# Side-chain swaps in a nanobody against a CAP-Gly domain-containing protein

Target, a CAP-Gly domain-containing protein: MYMWLLLQVLNKVLQVGDRCEVRVRGATARRGVVSFKGETKFREGIWIGITYDLPVGKNDGAVAGERYFQCADKHGGFVRPVDVETGDFPPLEDDMDEI

Starting nanobody: QVQLVESGGGLAQAGGSLRLSCAASGRPVGSLDMAWFRQPPGKEREFVAAGNWSDGTTYYADSVKGRFTISRDNAKNTVYLQMNSLKPEDTAVYYCAADPEAIGWFGEGYAYWGQGTQVTVSS

In silico complex, binder last:
């Protein structure tokens, strides 16, 4: 019940293909594209798969042998919906220059 | 399963140093992505530092770069956070976190968490 309702809310504000910014308190914000949303096999709850503009992720879209999306290695990562904002987030020169 | 126990917290003066330890059991630390987070009083938990020992990558929050160093001792199965040039703003409960899978650098990407150790920095 709650998971279905959360997915309906997420469908209104987060879509695969959207440009986004990932914000985690304490870390530099990272930009990319939403590449997956939904449940996964590695941990409970709703996850957002991100293809980052820079190699600041941990994977290529697969975790523990299960593929959720496809990207270049180290460009992929998974975060919670609360950590993602979609919108007009073009790649930044500073992000591209700072690894 | 992995269990994590932090130690080494306490009271320090501004400009001082502390070294936190995170003793791991259940798996070698060399097979885990390890990180430190902190929760300042009345604030949300925030990222501090992380290490991926398979490729040697480390990442630090801007607020601690140049002052804090994450490291490990495989023989003791322990990860450390060396905290130098401490500031009152570093006051927080510090948590060690670990994950056996390459999910992400941040937050919920870590499956295992310690109970935390209090660090208080007075001026």
């Amino acid at each position: 019940m709650y998971m279905w309702l959360l997915l309906q809310v997420l469908n209104k504000v987060l879509q695969v293909g959207d440009r986004c910014e990932v914000r985690v308190r304490g870390a530099t914000a990272r930009r990319g594209v939403v590449s997956f949303k939904g449940e996964t096999k590695f941990r409970e709850g709703i996850w957002i798969g991100i293809t980052y503009d820079l190699p600041v992720g941990k994977n290529d879209g697969a975790v523990a042998g299960e593929r959720y999306f496809q990207c270049a290695d180290k460009h992929g990562g998974f975060v919670r919906p609360v950590d993602v904002e979609t919108g007009d987030f073009p790649p930044l020169e500073d992000d591209m220059d700072e690894i | 399963q992995v269990q994590l126990v932090e130690s080494g917290g306490g009271l320090a003066q501004a400009g001082g140093s502390l070294r936190l330890s995170c003793a791991a059991s259940g798996r070698p630390v060399g097979s885990l992505d390890m990180a430190w987070f902190r929760q300042p009083p009345g604030k949300e938990r925030e990222f501090v530092a992380a290490g991926n020992w398979s490729d040697g990558t480390t990442y630090y929050a801007d607020s601690v770069k140049g002052r804090f160093t994450i490291s490990r001792d495989n023989a003791k199965n322990t990860v450390y956070l060396q905290m130098n040039s401490l500031k009152p703003e570093d006051t927080a409960v510090y948590y060690c976190a670990a994950d056996p899978e390459a999910i992400g650098w941040f937050g919920e990407g870590y499956a295992y968490w310690g109970q935390g150790t209090q660090v208080t920095v007075s001026s």

The site on the target combined basic residues (Arg25, Arg30, Arg43, Lys58, Lys74, Arg80) with nonpolar ones (Val24, Phe42, Trp47, Val63, Phe78). The starting binder engaged it mainly through the CDR3 loop, with further contacts from CDR1, CDR2 and the framework. Numbering is sequential along each chain and follows no antibody scheme. All structures and outcomes were computed, not measured.

Each variant was compared with its parent, the best design up to that point.

## Phe106Pro

In the predictions, the CDR3 variant Phe106Pro looked like a worse binder than the parent. Phe106 had rested against target Val24 and Ala27, and the variant could not be placed reliably. Proline may have cost that nonpolar contact, distorted the loop, or both.

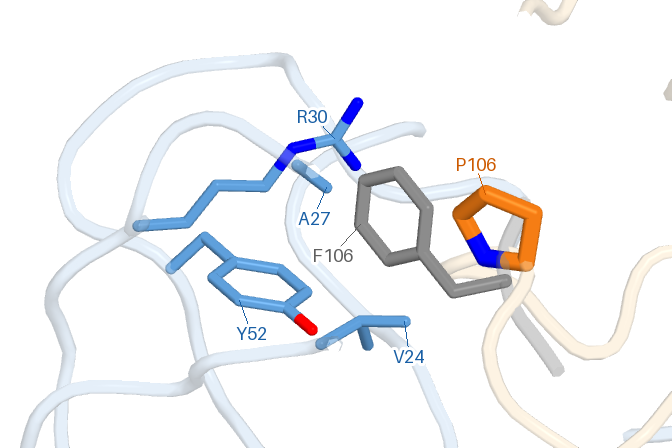
Phe106Pro, with the old side chain in gray, the new one in orange, and target Val24, Ala27, Arg30 and Tyr52 in blue. These views use one predicted model apiece and draw its polar contacts as dashes; the text counts only contacts that most of the models share.

## Glu101Lys and Ala102Val

With Glu101Lys and Ala102Val in CDR3, predicted binding fell sharply. Glu101 had lain against target Val63 and Ala64, while Ala102 touched target Lys58 and made a backbone hydrogen bond to target Asn59. No dependable binding geometry emerged. Positive charge near a basic site and added bulk were both plausible causes.

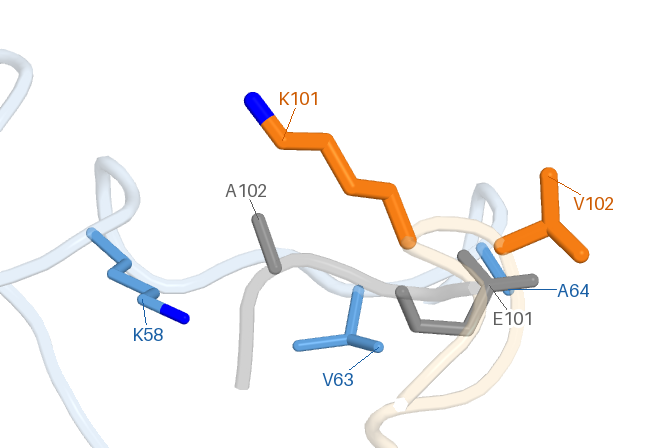
Glu101Lys and Ala102Val overlaid on the parent's pose, with target Lys58, Val63 and Ala64.

## Gly109Pro and Tyr110Asp

Against the parent, the Gly109Pro and Tyr110Asp variant was predicted to bind far more weakly. Both CDR3 residues had only grazed the target, near its Arg43, and the variant's placement was uncertain. Such light contacts did not explain the loss, which may have reflected a change in loop shape.

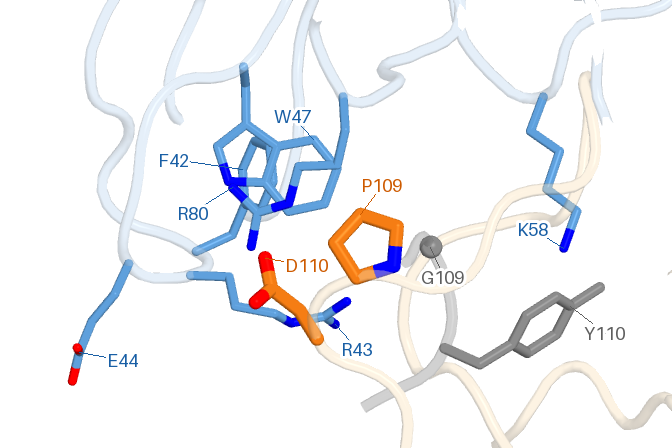
Gly109Pro and Tyr110Asp overlaid on the parent's pose, near target Arg43, Trp47 and Lys58.

## Glu108Arg and Tyr110Phe

In the modelled complex, the CDR3 variant with Glu108Arg and Tyr110Phe bound much less favorably. Glu108 had contacted target Trp47 and Arg80 and made a backbone hydrogen bond to target Arg43. The variant had no well-defined position. Those arginines may have repelled Arg108, but the loss of the tyrosine hydroxyl could also have mattered.

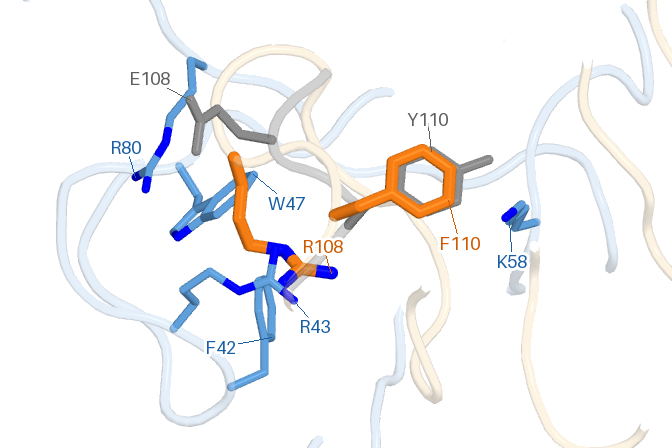
Glu108Arg and Tyr110Phe overlaid on the parent's pose, near target Arg43, Trp47 and Arg80.

## Tyr110Asp

Modelling Tyr110Asp alone suggested much poorer binding. This single swap left the complex uncertain, although Tyr110 had only brushed target Arg43 and Lys58. The tyrosine may therefore have supported the conformation of CDR3. The swap could also have been enough to account for the earlier loss alongside Gly109Pro.

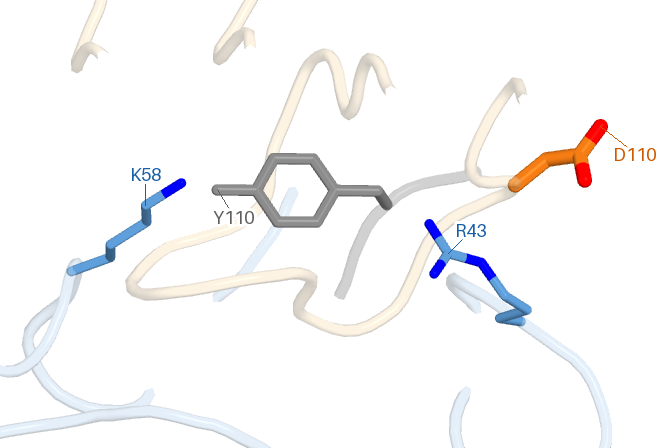
Tyr110Asp overlaid on the parent's pose, with target Arg43 and Lys58.

## Ala111Gln

The CDR3 variant Ala111Gln looked like a better binder than the parent in the predictions. Alanine had scarcely reached target Arg43, whereas the longer glutamine lay against it, which probably contributed to the gain. Binder Ile103 also picked up a contact with target Trp47. This variant became the parent.

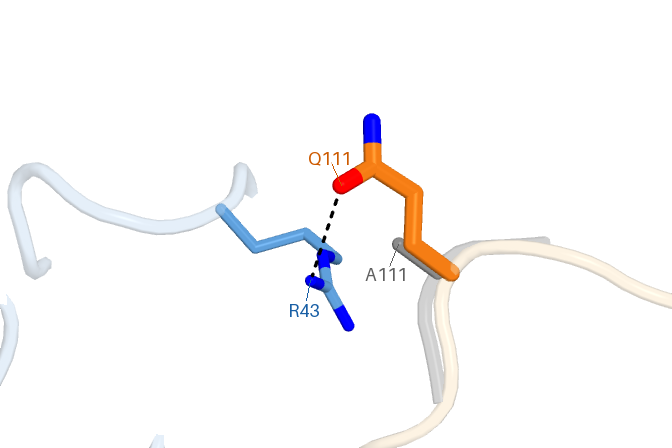
Ala111Gln beside target Arg43.

## Gly104Asp and Gly109Asp

With Gly104Asp and Gly109Asp in CDR3, predicted binding rose. Position 104 exchanged a backbone hydrogen bond to target Lys58 for a salt bridge with target Arg30. Asp109 kept the glycine's backbone bond to target Arg43, leaned on target Arg43 and Trp47, and formed salt bridges with target Arg43 and Arg80.

Nearby, the backbone bond of binder Ala102 moved from target Asn59 to Lys58, and binder Ile103 lost its backbone bond with target Phe78. Pairing carboxylates with arginines apparently outweighed any cost, although neither swap was tested alone. Both were carried forward.

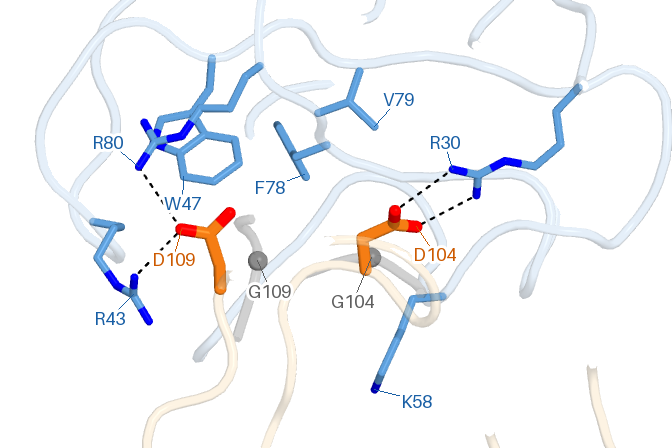
Gly104Asp and Gly109Asp among target Arg30, Arg43, Trp47, Lys58 and Arg80.

## Asp33Trp and Phe106Asp

Compared with the new parent, the Asp33Trp and Phe106Asp variant was predicted to bind far more weakly. In CDR1, Trp33 touched target Lys58 but could not replace the aspartate's salt bridge to it. Asp106 stayed against target Val24 and Ala27 and formed a salt bridge with target Arg30, while binder Asp109 lost its bridge to target Arg43. The lost charge pairs or a carboxylate on a nonpolar patch could have been responsible.

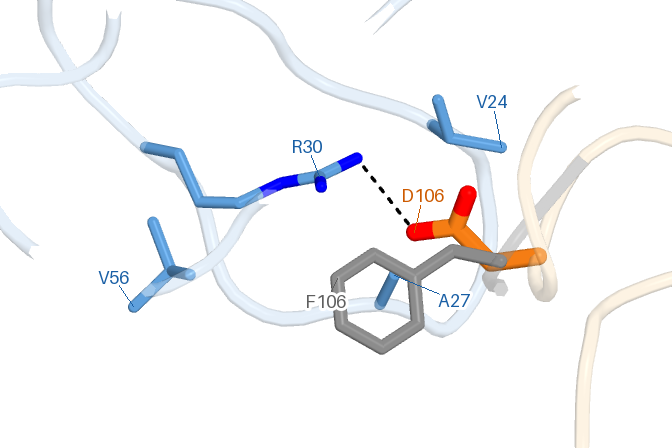
Phe106Asp with target Val24, Ala27, Arg30 and Val56.

## Asp104Gly and Phe106Asn

In the modelled complex, the variant with Asp104Gly and Phe106Asn bound much less favorably. Gly104 gave up the salt bridge to target Arg30 and only skimmed target Val63. Asn106 made no consistent contact, where phenylalanine had covered target Val24, Ala27 and Arg30. The binder also sat differently on the target, perhaps because two anchors were removed together.

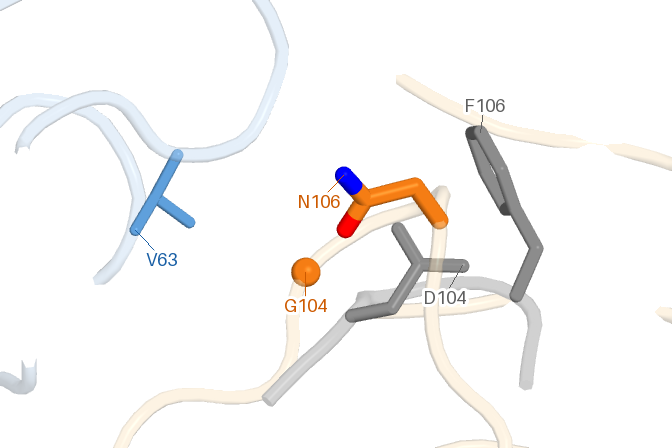
Asp104Gly and Phe106Asn with target Val63, the parent overlaid on the variant's pose.

## Ala102Glu and Asp104Tyr

Modelling Ala102Glu with Asp104Tyr suggested poorer binding. The backbone bond at position 102 shifted from target Lys58 to Asn59, and Tyr104 lay against target Trp47 instead of pairing with target Arg30. Binder Ile103 regained its backbone bond with target Phe78, and binder Trp105 gained contacts with target Val56 and Gly57. These gains seemed insufficient to offset the lost salt bridge.

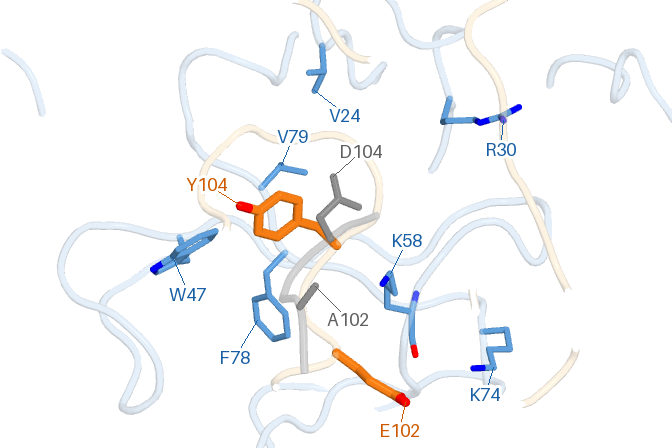
Ala102Glu and Asp104Tyr near target Arg30, Trp47, Lys58 and Phe78.

## Met34Val and Ile103Ser

The Met34Val and Ile103Ser variant looked like a better binder than the parent in the predictions. Position 34, in CDR1, had no consistent target contact before or after. In CDR3, Ser103 kept the isoleucine's contacts with target Phe42 and Phe78, dropped the one with target Trp47, and hydrogen-bonded to the backbone of target Phe78 through both its backbone and its hydroxyl.

Binder Asp104 gained a contact with target Val79, while binder Asp109 lost its salt bridge to target Arg43. The small, polar serine may have seated the loop closer to the target strand, although an indirect effect of Val34 could not be excluded. Both swaps entered the parent.

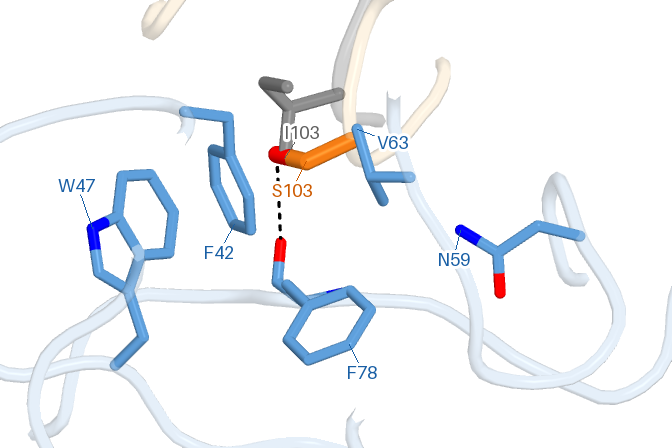
Ile103Ser among target Phe42, Trp47, Asn59, Val63 and Phe78.

## Asp33Lys

With Asp33Lys in CDR1, predicted binding fell steeply. Lys33 still touched target Lys58, but a salt bridge had become a meeting of like charges. Binder Glu101 also lost its contacts with target Val63 and Ala64. This single swap suggested that charge, more than contact alone, mattered at position 33.

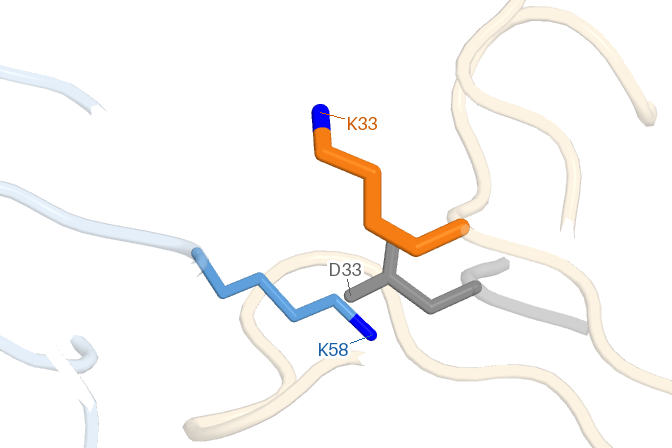
Asp33Lys beside target Lys58.

## Asp55Glu and Tyr110Asp

Against the parent, the Asp55Glu and Tyr110Asp variant was predicted to bind far more weakly. Asp55, in CDR2, had formed a salt bridge with target Lys74, and Tyr110 a backbone hydrogen bond to target Arg43. No reliable complex was obtained. Tyr110Asp had already been damaging alone, so the result said little about the longer acid at position 55.

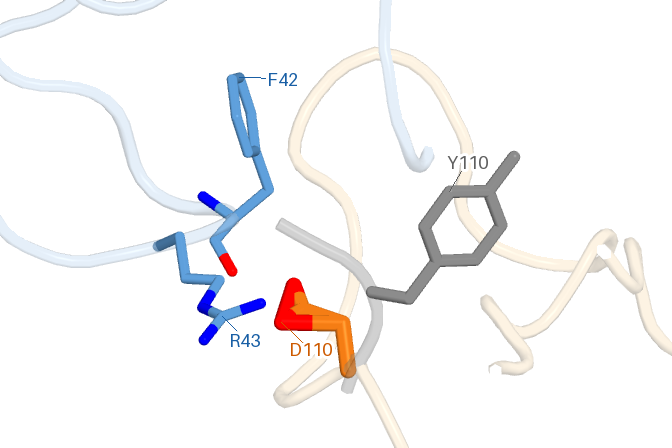
Tyr110Asp overlaid on the parent's pose, with target Phe42 and Arg43.

## Ala102Gly and Asp104Asn

In the modelled complex, the variant with Ala102Gly and Asp104Asn bound much less favorably. Gly102 lost the backbone bond to target Lys58. Asn104 made such a bond instead, but gave up the salt bridge with target Arg30 and the contact with target Val79. Asparagine resembles aspartate in size, so the missing charge was a likely cause, though glycine may also have loosened the loop.

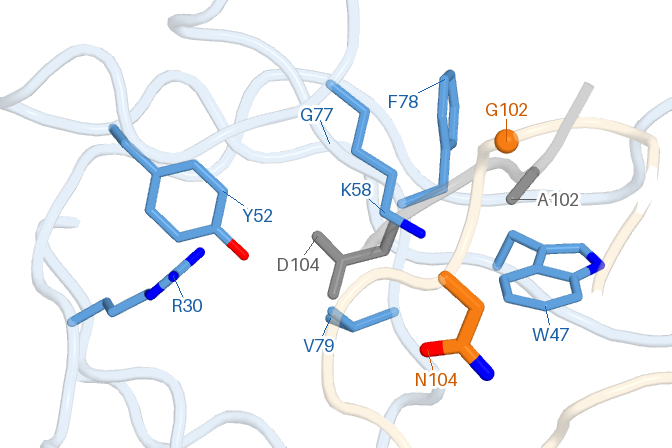
Ala102Gly and Asp104Asn near target Arg30, Lys58, Phe78 and Val79.

## Asp104Gln

Modelling Asp104Gln alone suggested much poorer binding. The neutral, longer glutamine left target Arg30 and Val79 for a contact with target Trp47 and a backbone bond to target Lys58. Binder Glu101 lost its hold on target Val63 and Ala64, although binder Asp109 recovered its bridge to target Arg43. The result supported a preference for a short acidic side chain at position 104.

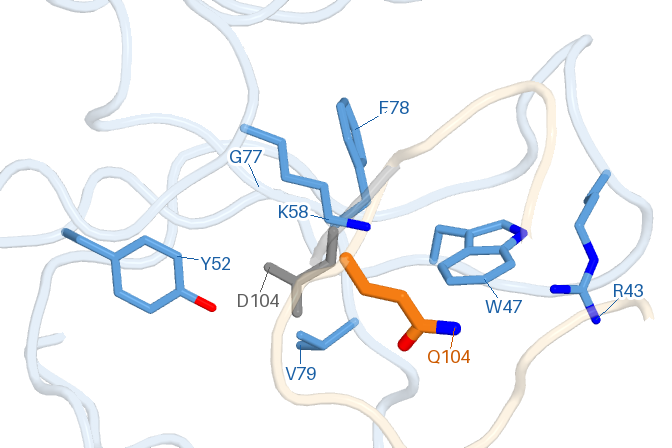
Asp104Gln near target Trp47, Lys58, Phe78 and Val79.

## Glu108Trp and Tyr110Phe

In the predictions, the Glu108Trp and Tyr110Phe variant looked like a far worse binder than the parent. Glu108 had no consistent contact in this parent, whereas Trp108 reached target Val24 and Arg25. Phe110 lost the backbone bond to target Arg43, and binder Ala102 lost its bond to target Lys58. Either the bulky indole or the missing hydroxyl may have shifted the loop.

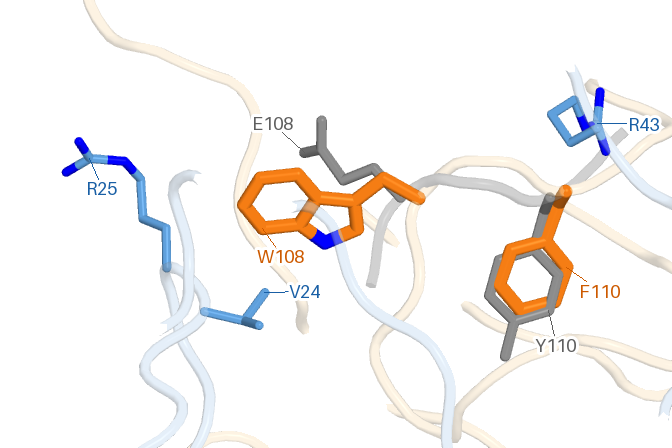
Glu108Trp and Tyr110Phe with target Val24, Arg25 and Arg43.

## Ser103Trp

With Ser103Trp in place, predicted binding dropped sharply. Trp103 spread across target Phe42, Arg43, Trp47, Val63 and Phe78 and kept the backbone-to-backbone bond with the last of these. However, the serine hydroxyl's hydrogen bond disappeared, as did the bond from binder Ala102 to target Lys58. Broader contact apparently did not make up for a compact fit.

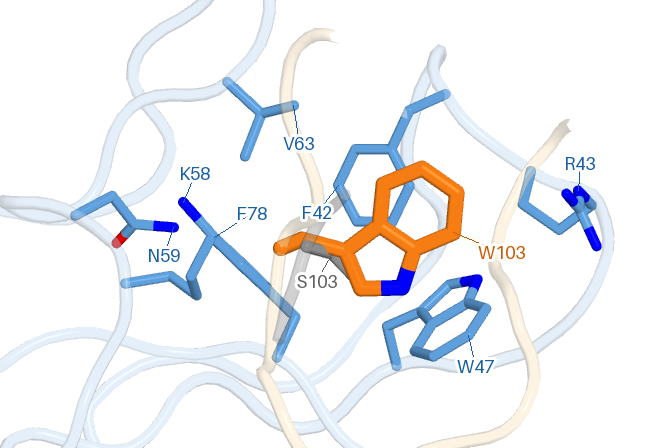
Ser103Trp among target Phe42, Arg43, Trp47, Val63 and Phe78.

## Ala102Trp and Asp104Phe

Compared with the parent, the Ala102Trp and Asp104Phe variant was predicted to bind far more weakly. Trp102 touched target Val63 but lost the backbone bond to target Lys58. Phe104 left target Arg30 and Val79 and only grazed target Phe78, while binder Glu101 lost its contacts with target Val63 and Ala64. The two rings seemed poor substitutes for the polar interactions they removed.

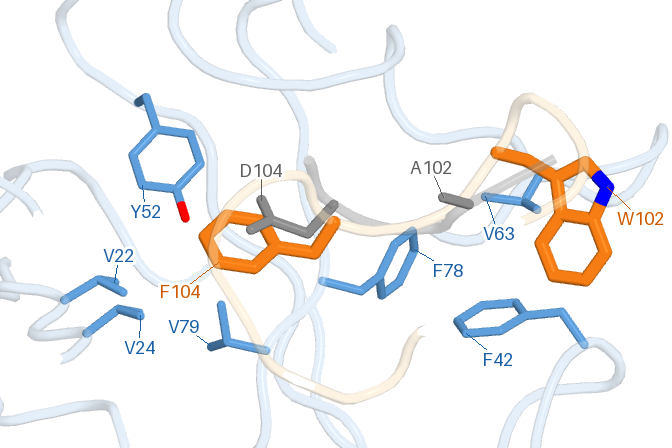
Ala102Trp and Asp104Phe near target Val63, Phe78 and Val79.

## The final design

The best design was the Met34Val and Ile103Ser variant, which also carried Gly104Asp, Gly109Asp and Ala111Gln. It was predicted to bind far better than the starting nanobody, and its interface was modelled with confidence.

Final sequence: QVQLVESGGGLAQAGGSLRLSCAASGRPVGSLDVAWFRQPPGKEREFVAAGNWSDGTTYYADSVKGRFTISRDNAKNTVYLQMNSLKPEDTAVYYCAADPEASDWFGEDYQYWGQGTQVTVSS

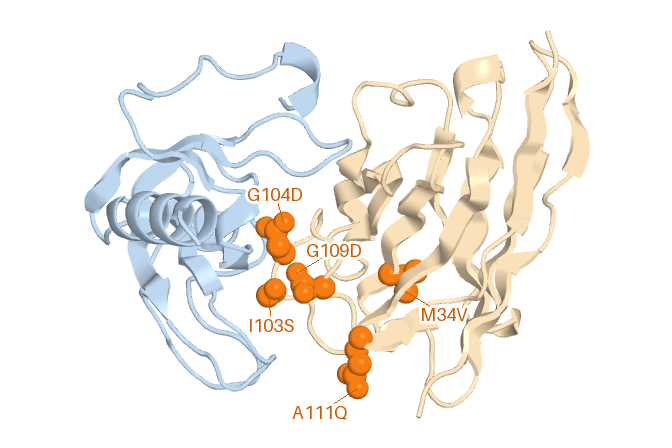
The final complex, with the target in pale blue, the binder in pale orange, and side chains that differ from the start as orange spheres.

## What the target wants from a binder

The predictions favored acidic side chains facing the target's basic residues. Binder Asp33 paired with target Lys58, binder Asp104 with target Arg30, and binder Asp109 with target Arg80, and single swaps supported the first two. Binder Glu44 and Asp55 added salt bridges to target Arg25 and Lys74, respectively, but were not tested in isolation.

Within CDR3, the favored design had a small alanine at position 102 and a serine at 103 that bonded to the backbone of target Phe78. It kept aromatic Trp105 against target Lys58 and Phe106 on target Val24 and Ala27. The predictions also favored tyrosine at position 110, despite its light contact, and glutamine over alanine at 111.

The predictions argued against positive charge at binder position 33, loss of the acid at 104, tryptophan at 103, proline at 106 and aspartate at 110. Basic residues at 101 or 108, tryptophan at 33, 102 or 108, polar residues at 106 and phenylalanine at 110 also appeared in disfavored variants, though only alongside other swaps.